An arginine stands out on the helical surface this binder is designed to cover: it is positively charged, sits among small and greasy neighbors, and is approached by two acidic side chains of the binder. The target is D-aminoacyl-tRNA deacylase from bacteria, an enzyme that frees tRNA from wrongly attached D-amino acids. Every structure and every binding effect described here is computed; nothing has been measured.

Target sequence: MRALIQRVHRAEVRCESGPVNRIGRGYLVLLGIHGQDGPEEVRALARRIATLRLMPDAKGVMNLGLLEMNGPSAGEHADGPEGQAGEVLLVSQFTLFADARRGRRPYYGNAAPPEMAIPLYEAMAAALRAEGVGVACGVFGDHMDLGIEADGPVTVLLDTDELSRQ

Starting binder, a 78-residue minibinder: MVRVIYSKDKRVRAEISLDPKTMTLRARAEDLETGEVREIESNASNEKAHNVAIIIFEGDYGVPEDELKKAISEVLSS

Predicted complex (target, then binder):
């Protein structure tokens, strides 16, 4: 399971005929679900995202995660109610499993089919909420317009295969 | 057989049941304030699907994971 993580001042997703879903300070998370993924990958990745230290402490060092970014260690970088967690905008992105090594036409066969991926996407949102993170979602498999105000930028790619080696 | 679990704040009532005719495990969450219901069904043999439902019910409804695991085990062994 892969997550492309972008630190943001704010992000939003626009659906064709629905309300716009928004976050403030936190992470945009583009989630790719592999055909071999299961609940173990969901829990491992959700915990890693929730604890990933991309937010500035009082000295401006990226030493705080989403749960700590508005706590006492953040100093003047705290921006919201004291102790309030940062947010995740969770968007499904099967193209994170694109294999373009053989030509200009990407191969996506390692991505999970929608009937398998939808429950795992829903479980990821729930697992992040269980970690104490606020979560807004896109619409799985729909065309979505993303508005992103990047903070930094700071971009990290996580893969559960690499997390399990630790 | 049916097992009933509540979220810690008692807002959500979760029911775990097995349909012996279809061997379908059903997890049903009811928000007692709004009356909204969510159901997740899976084959009784599909442990991965059971664990996905547990993640969803814990994270979205605050139903304790250990109580969900126990209820599923009791329903499957009855």
């Amino acid at each position: 399971m892969r997550a492309l993580i972008q630190r943001v001042h704010r992000a939003e997703v626009r659906c064709e005929s629905g309300p716009v879903n928004r976050i403030g300070r936190g992470y945009l998370v583009l989630l790719g679900i592999h055909g071999q993924d299961g609940p173990e990958e969901v829990r491992a990745l959700a915990r890693r995202i929730a604890t990933l230290r991309l937010m500035p402490d009082a000295k401006g060092v990226m030493n705080l995660g989403l749960l700590e970014m508005n706590g006492p260690s953040a100093g003047e970088h705290a921006d919201g109610p004291e102790g309030q967690a940062g947010e995740v905008l969770l968007v499904s992105q099967f193209t994170l499993f694109a294999d373009a090594r053989r030509g200009r036409r990407p191969y996506y066969g390692n991505a999970a089919p929608p009937e398998m991926a939808i429950p795992l996407y829903e479980a990821m949102a729930a697992a992040l909420r269980a970690e104490g993170v606020g979560v807004a979602c896109g619409v799985f498999g729909d065309h979505m317009d993303l508005g992103i105000e990047a903070d930094g930028p700071v971009t990290v790619l996580l893969d559960t295969d690499e997390l399990s080696r630790q | 057989m049916v097992r009933v679990i509540y979220s810690k704040d008692k807002r959500v009532r979760a029911e775990i049941s097995l349909d012996p005719k279809t061997m379908t495990l059903r997890a049903r969450a009811e928000d007692l304030e709004t009356g909204e219901v969510r159901e997740i069904e899976s084959n009784a043999s599909n442990e991965k699907a059971h664990n996905v439902a547990i993640i969803i019910f814990e994270g979205d409804y605050g139903v304790p994971e250990d109580e969900l695991k126990k209820a599923i085990s009791e329903v499957l062994s009855s």

The arginine is the target's Arg43. In the starting model, the binder's Glu58 and Glu65 both form salt bridges with it, and the binder's Ile55 rests against it as well as Pro39, Val42, Ala123 and Ala127. Around this center, the binder's Lys48, Asn51 and Val52 touch the target's Pro39, with Val52 also reaching Pro119. Ile56 sits on Glu122 and Ala123. Two more charge pairs complete the picture: binder Arg38 with target Glu122, and binder Asp60 with target Arg129. The starting design is the first incumbent, and a variant that is predicted to bind better takes its place.

## Variant 1: Asp60 to Glu

Problem: Asp60 lies on the binder's first helix. Glutamate keeps the negative charge but is longer. Is Asp60 to Glu a gain-of-affinity replacement?

Solution: No, it is predicted to reduce affinity, and the incumbent stays. Asp60 rests on the target's Ala126 and forms a salt bridge with Arg129. The model finds no reliable placement for Glu60. The added length probably suits this spot poorly, even with the charge kept.

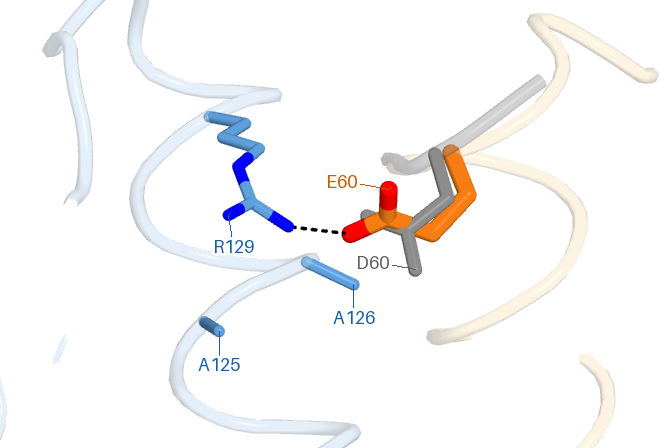
Asp60 to Glu in close-up, with the old side chain gray, the new one orange, and the target's Ala125, Ala126 and Arg129 blue. Only one of the repeated predictions is pictured each time, with dashes for its possible hydrogen bonds; the text counts only contacts that most of the models share.

## Variant 2: Ile56 to Met

Problem: Ile56 is also on the first helix. Methionine is still greasy, but unbranched and more flexible. If Ile56 to Met were the only difference from the incumbent, would binding remain the same?

Solution: No, it is predicted to decrease by a large margin, so the incumbent stays. Ile56 nestles against the target's Glu122 and Ala123, whereas Met56 has no dependable modelled position. A likely reason is that the compact, branched shape fits here and the long, flexible one does not.

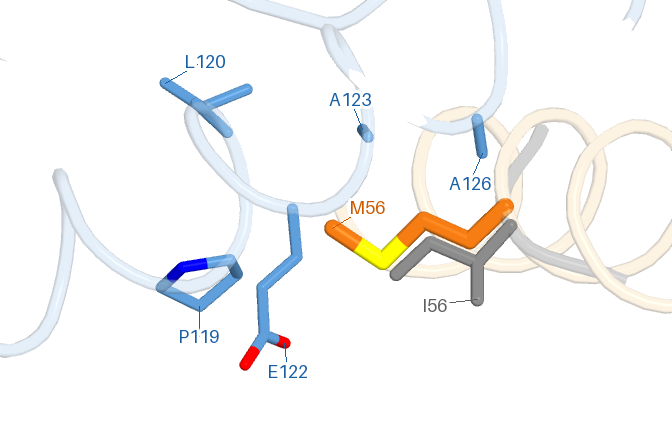
Ile56 to Met, laid onto the earlier design's pose, near the target's Pro119, Leu120, Glu122, Ala123 and Ala126.

## Variant 3: Lys48 to Gln

Problem: Lys48 sits earlier on the first helix. Glutamine is polar but uncharged. Does Lys48 to Gln compromise binding relative to the incumbent?

Solution: Yes, it is predicted to compromise it, and the incumbent stays. Yet Lys48 and Gln48 both lie against the target's Pro39, so the listed contacts do not explain the loss. The missing positive charge may matter, though no charged partner is seen for it.

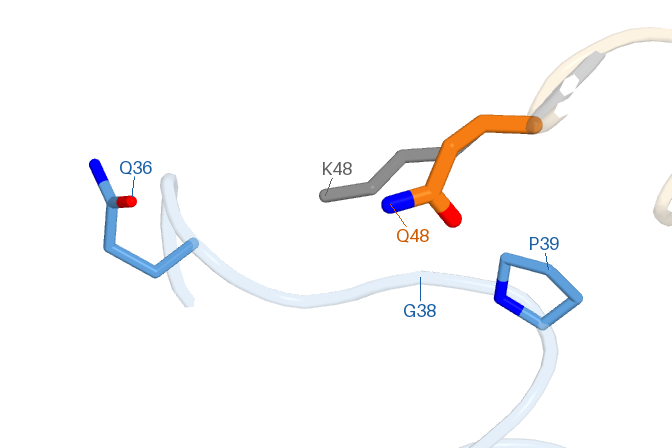
Lys48 to Gln beside the target's Gln36, Gly38 and Pro39.

## Variant 4: Gly59 to Arg

Problem: Gly59, on the first helix, has no side chain beyond a hydrogen. Arginine is large and positively charged. Would Gly59 to Arg strengthen how the binder grips the target?

Solution: No, it is predicted to weaken the grip severely, and the incumbent stays. Gly59 only grazes the target's Ala126, Arg129 and Ala130, and Arg59 cannot be placed with confidence. Bulk is the probable trouble where the chains already run close, and a second positive charge near Arg129 may add to it.

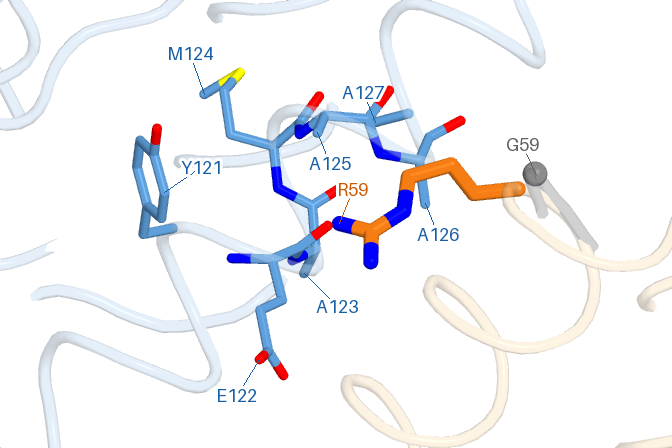
Gly59 to Arg, laid onto the earlier design's pose, near the target's Tyr121, Glu122, Ala123, Met124, Ala125, Ala126 and Ala127.

## Variant 5: Lys48 to Thr

Problem: Position 48 returns, this time with a short, uncharged side chain. Would you expect Lys48 to Thr to help this binder engage the target?

Solution: No, it is expected to hinder engagement, and the incumbent stays. Lys48 covers the target's Pro39, while Thr48 has no trustworthy pose. Threonine is probably too short to cover the proline as lysine does, and like glutamine it lacks the charge.

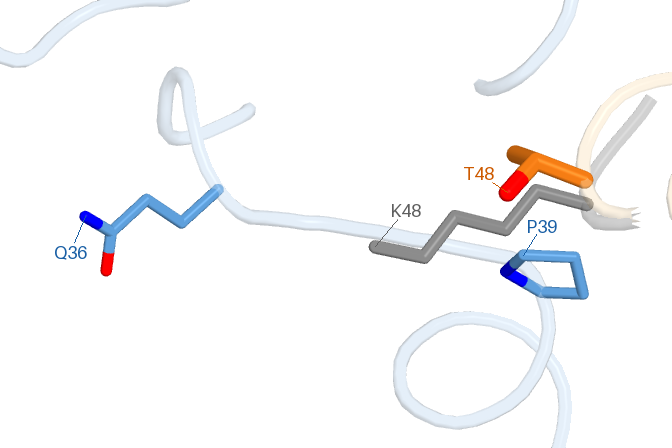
Lys48 to Thr beside the target's Gln36 and Pro39.

## Variant 6: Glu58 to Asp

Problem: Glu58 is on the first helix. Aspartate carries the same charge on a shorter side chain. With respect to the target, does the Glu58 to Asp variant bind more tightly than the incumbent?

Solution: No; predicted binding is weaker, and the incumbent stays. Glu58 forms a salt bridge with the target's Arg43, but Asp58 makes only marginal contact with it. The shorter side chain presumably falls short of a proper charge pair.

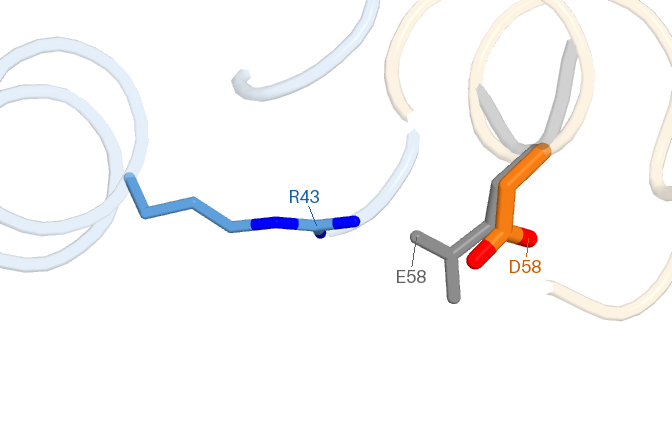
Glu58 to Asp beside the target's Arg43.

## Variant 7: Glu58 to His

Problem: At the same position, histidine swaps the acid for an aromatic ring that is not negatively charged. Is Glu58 to His a gain-of-affinity replacement?

Solution: Yes, affinity is predicted to improve, and this variant becomes the incumbent with His58. The contacts do not account for it: the salt bridge with the target's Arg43 disappears, His58 merely brushes Ala130, and the binder's Lys69 now lies near Arg43, positive beside positive. The gain remains unexplained.

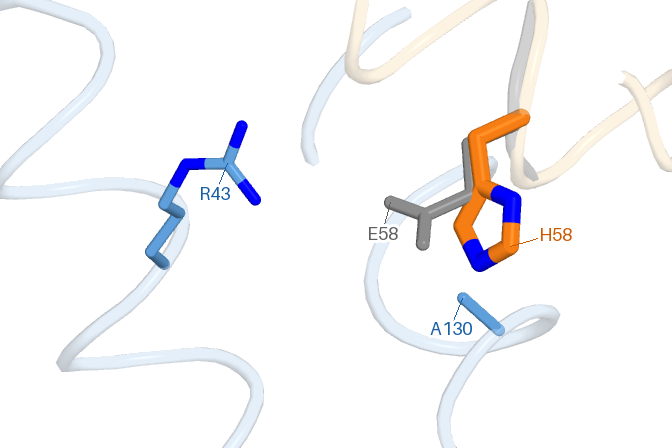
Glu58 to His beside the target's Arg43 and Ala130.

## Variant 8: Asp60 to Gln

Problem: Back at position 60, glutamine is longer than aspartate and uncharged. If Asp60 to Gln were the only difference from the incumbent, would binding remain the same?

Solution: No, it is predicted to decrease strongly, and the incumbent stays. Asp60 contacts the target's Ala126 and pairs with Arg129; Gln60 has no settled pose. Without a negative charge, it cannot form that salt bridge.

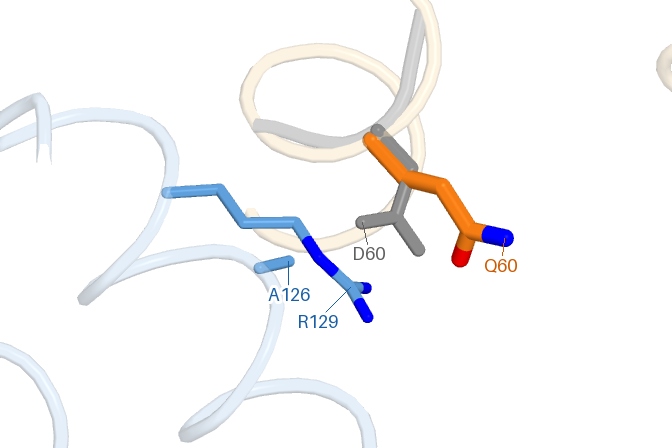
Asp60 to Gln beside the target's Ala126 and Arg129.

## Variant 9: Arg38 to Ala

Problem: Arg38 is on the binder's fourth strand, away from the helices. Alanine cuts it back to a small, neutral stub. Does Arg38 to Ala compromise binding relative to the incumbent?

Solution: Yes, it is predicted to compromise it badly, and the incumbent stays. Arg38 forms a salt bridge with the target's Glu122, which alanine cannot replace, and Ala38 itself is not confidently placed. Loss of that charge pair is the likeliest reason.

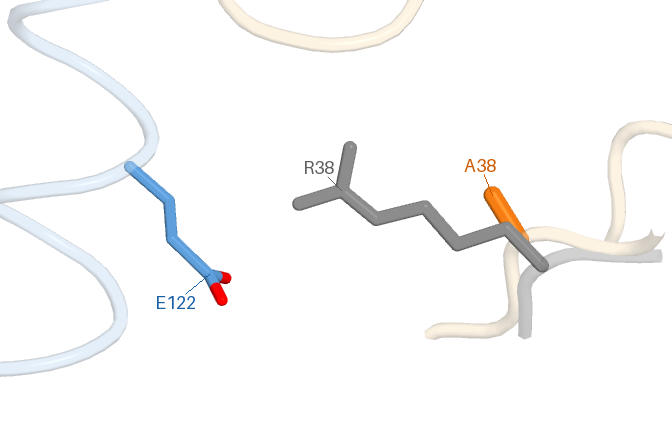
Arg38 to Ala, laid onto the earlier design's pose, near the target's Glu122.

## Variant 10: Asn51 to Glu

Problem: Asn51 is on the first helix. Glutamate is slightly longer and negatively charged. Would Asn51 to Glu strengthen how the binder grips the target?

Solution: Yes, it is predicted to strengthen binding greatly, and this variant becomes the incumbent, with His58 and Glu51 together. Asn51 touches only the target's Pro39. Glu51 keeps that contact and adds a salt bridge with Arg43, which plausibly drives the gain.

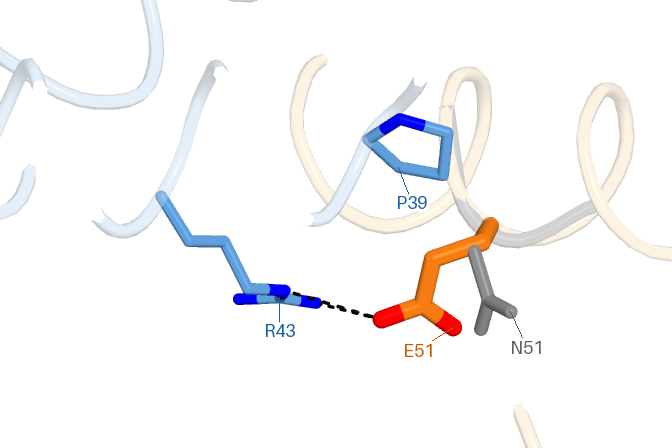
Asn51 to Glu beside the target's Pro39 and Arg43.

## Variant 11: Asp60 to Val

Problem: Valine is close to aspartate in size, but greasy and neutral. Would you expect Asp60 to Val to help this binder engage the target?

Solution: No, it is expected to hinder engagement, and the incumbent stays. Asp60 rests on the target's Ala126 and pairs with Arg129, but Val60 has just a faint contact with Ala126. Similar size does not seem to make up for the lost charge.

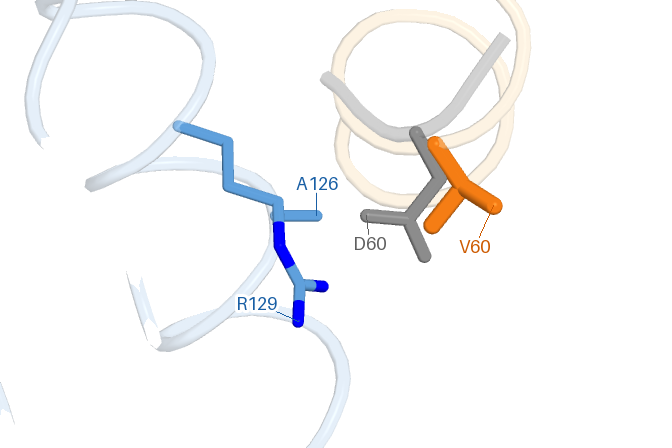
Asp60 to Val beside the target's Ala126 and Arg129.

## Variant 12: Glu65 to Tyr

Problem: Glu65 is on the binder's second helix. Tyrosine is a large, neutral aromatic. With respect to the target, does the Glu65 to Tyr variant bind more tightly than the incumbent?

Solution: No; predicted binding is weaker, and the incumbent stays. Glu65 has a salt bridge with the target's Arg43, while Tyr65 hardly reaches it. Nearby, Glu51 packs against Arg43, Ile55 loses Val42, and Lys69 no longer crowds Arg43. The lost charge pair probably outweighs the rest.

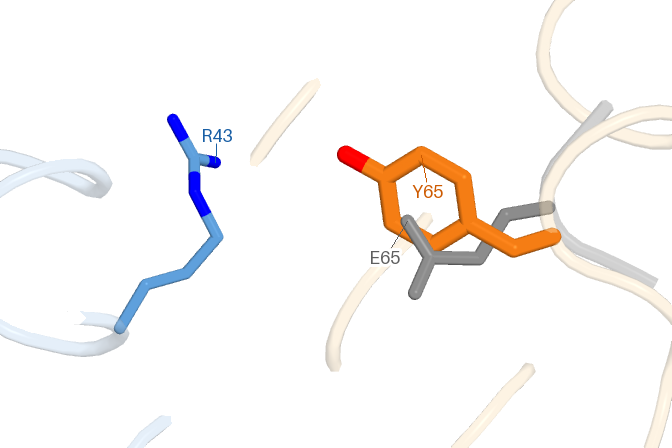
Glu65 to Tyr beside the target's Arg43.

## Variant 13: Glu65 to Met

Problem: Methionine offers a long but greasy side chain at the same position. Is Glu65 to Met a gain-of-affinity replacement?

Solution: No, it is predicted to reduce affinity substantially, and the incumbent stays. The salt bridge with the target's Arg43 goes, and Met65 has no lasting contact in its place. Lys69 also leaves Arg43's vicinity, with no net benefit. A greasy side chain likely offers this charged partner little.

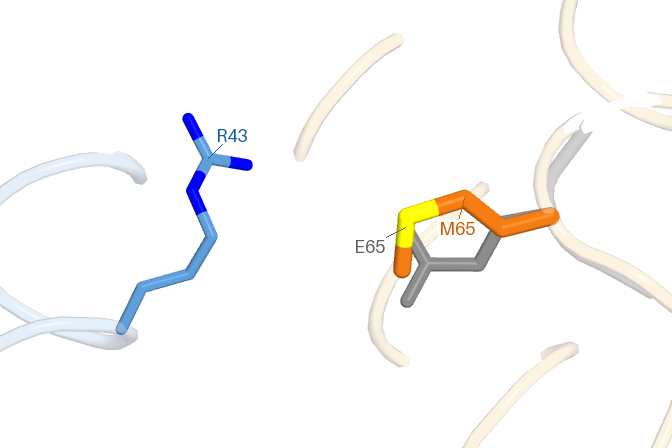
Glu65 to Met beside the target's Arg43.

## Variant 14: Glu65 to Ala

Problem: Alanine removes most of the side chain. If Glu65 to Ala were the only difference from the incumbent, would binding remain the same?

Solution: No, it is predicted to decrease, and the incumbent stays. Ala65 has no stable target contact, so the salt bridge with the target's Arg43 is lost; Lys69 again moves out of Arg43's reach. The missing negative charge is the common thread at this position.

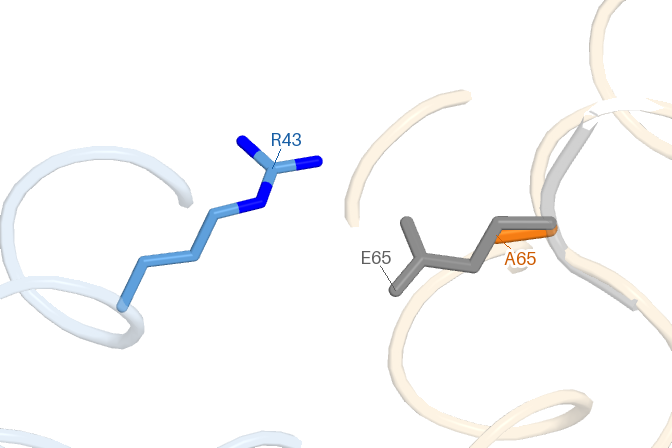
Glu65 to Ala beside the target's Arg43.

## Variant 15: Ser73 to Glu

Problem: Ser73 lies further along the second helix. Glutamate adds size and negative charge. Does Ser73 to Glu compromise binding relative to the incumbent?

Solution: No, it is predicted to match it, and the incumbent is kept. Neither Ser73 nor Glu73 has a consistent contact with the target, so a new charge here probably has nothing close to act on.

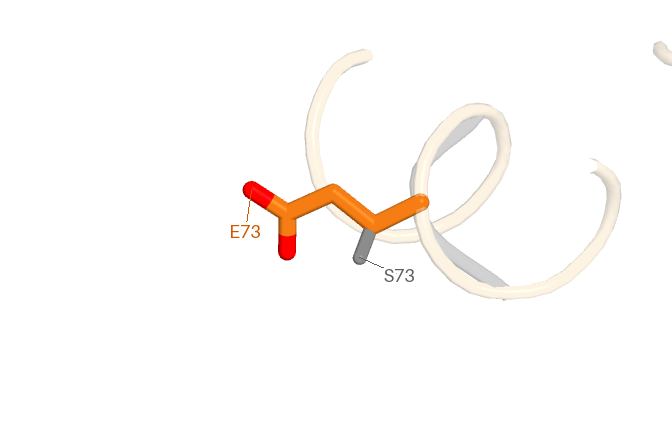
Ser73 to Glu, with no target residue close enough to be drawn.

## Variant 16: Ile55 to Val

Problem: Ile55 is in the middle of the first helix's contact surface. Valine has the same greasy, branched character but is one carbon smaller. Would Ile55 to Val strengthen how the binder grips the target?

Solution: No, it is predicted to weaken the grip, and the incumbent stays. Ile55 touches the target's Pro39, Val42, Arg43, Ala123 and Ala127. Val55 keeps the last three but loses Pro39 and Val42, presumably because it is smaller.

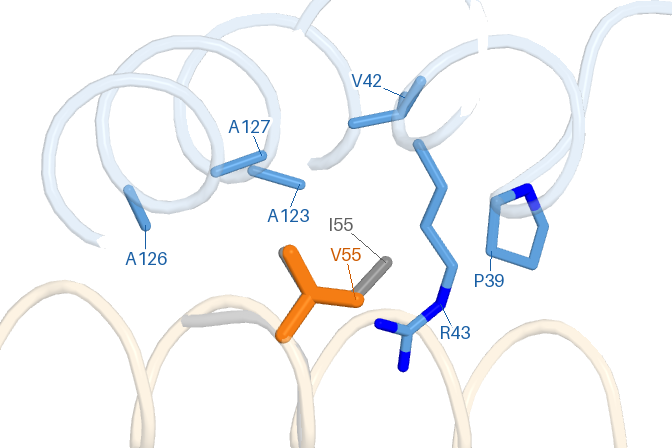
Ile55 to Val among the target's Pro39, Val42, Arg43, Ala123, Ala126 and Ala127.

## Variant 17: Ile55 to Phe

Problem: Phenylalanine goes the other way, placing a bulky aromatic ring at position 55. Would you expect Ile55 to Phe to help this binder engage the target?

Solution: No, it is expected to hinder engagement seriously, and the incumbent stays. Ile55's five contacts give way to a side chain with no credible pose. The ring is probably too big for the space that isoleucine fills.

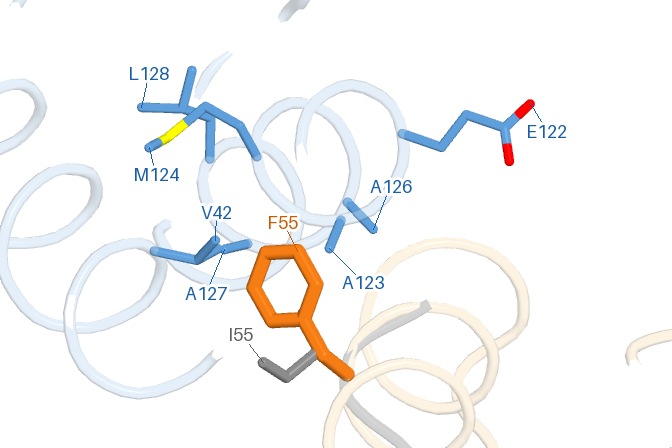
Ile55 to Phe, laid onto the earlier design's pose, near the target's Val42, Glu122, Ala123, Met124, Ala126, Ala127 and Leu128.

## What this target wants from a binder

The best design overall is the incumbent from variant 10, carrying Glu58 to His and Asn51 to Glu. It is predicted to bind far better than the starting design.

Final binder: MVRVIYSKDKRVRAEISLDPKTMTLRARAEDLETGEVREIESNASNEKAHEVAIIIFHGDYGVPEDELKKAISEVLSS

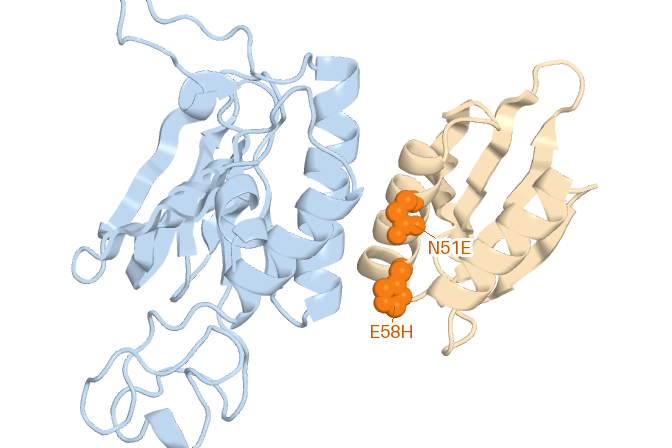
The whole final complex, with the target pale blue, the binder pale orange, and the side chains that differ from the start shown as orange spheres.

The predictions favor matching the target's charges. Arg43 is best met by acids at binder positions 51 and 65: adding one at 51 brings a large predicted gain, and all three neutral replacements at 65 cost binding. Position 58 is the exception, since histidine is preferred there over either acid, for reasons the contacts do not show. Target Glu122 calls for a positive side chain at position 38, where arginine serves and alanine fails. Target Arg129 calls for aspartate at position 60; charge without the right length, or similar size without charge, falls short.

Between these pairs, the surface favors closely fitted greasy side chains. Isoleucine is preferred at 55 over both smaller valine and larger phenylalanine, and at 56 over methionine. Lysine does best of the three residues modelled at 48, over Pro39, though its advantage over glutamine is not clear from contacts. Val52 also touches Pro39 and Pro119, but no replacement tests it.

What to avoid is bulk at Gly59, loss of the acid at 65, and oversized or floppy side chains against the alanine-rich helix. Position 73 appears too remote to matter much, at least for the one replacement modelled there.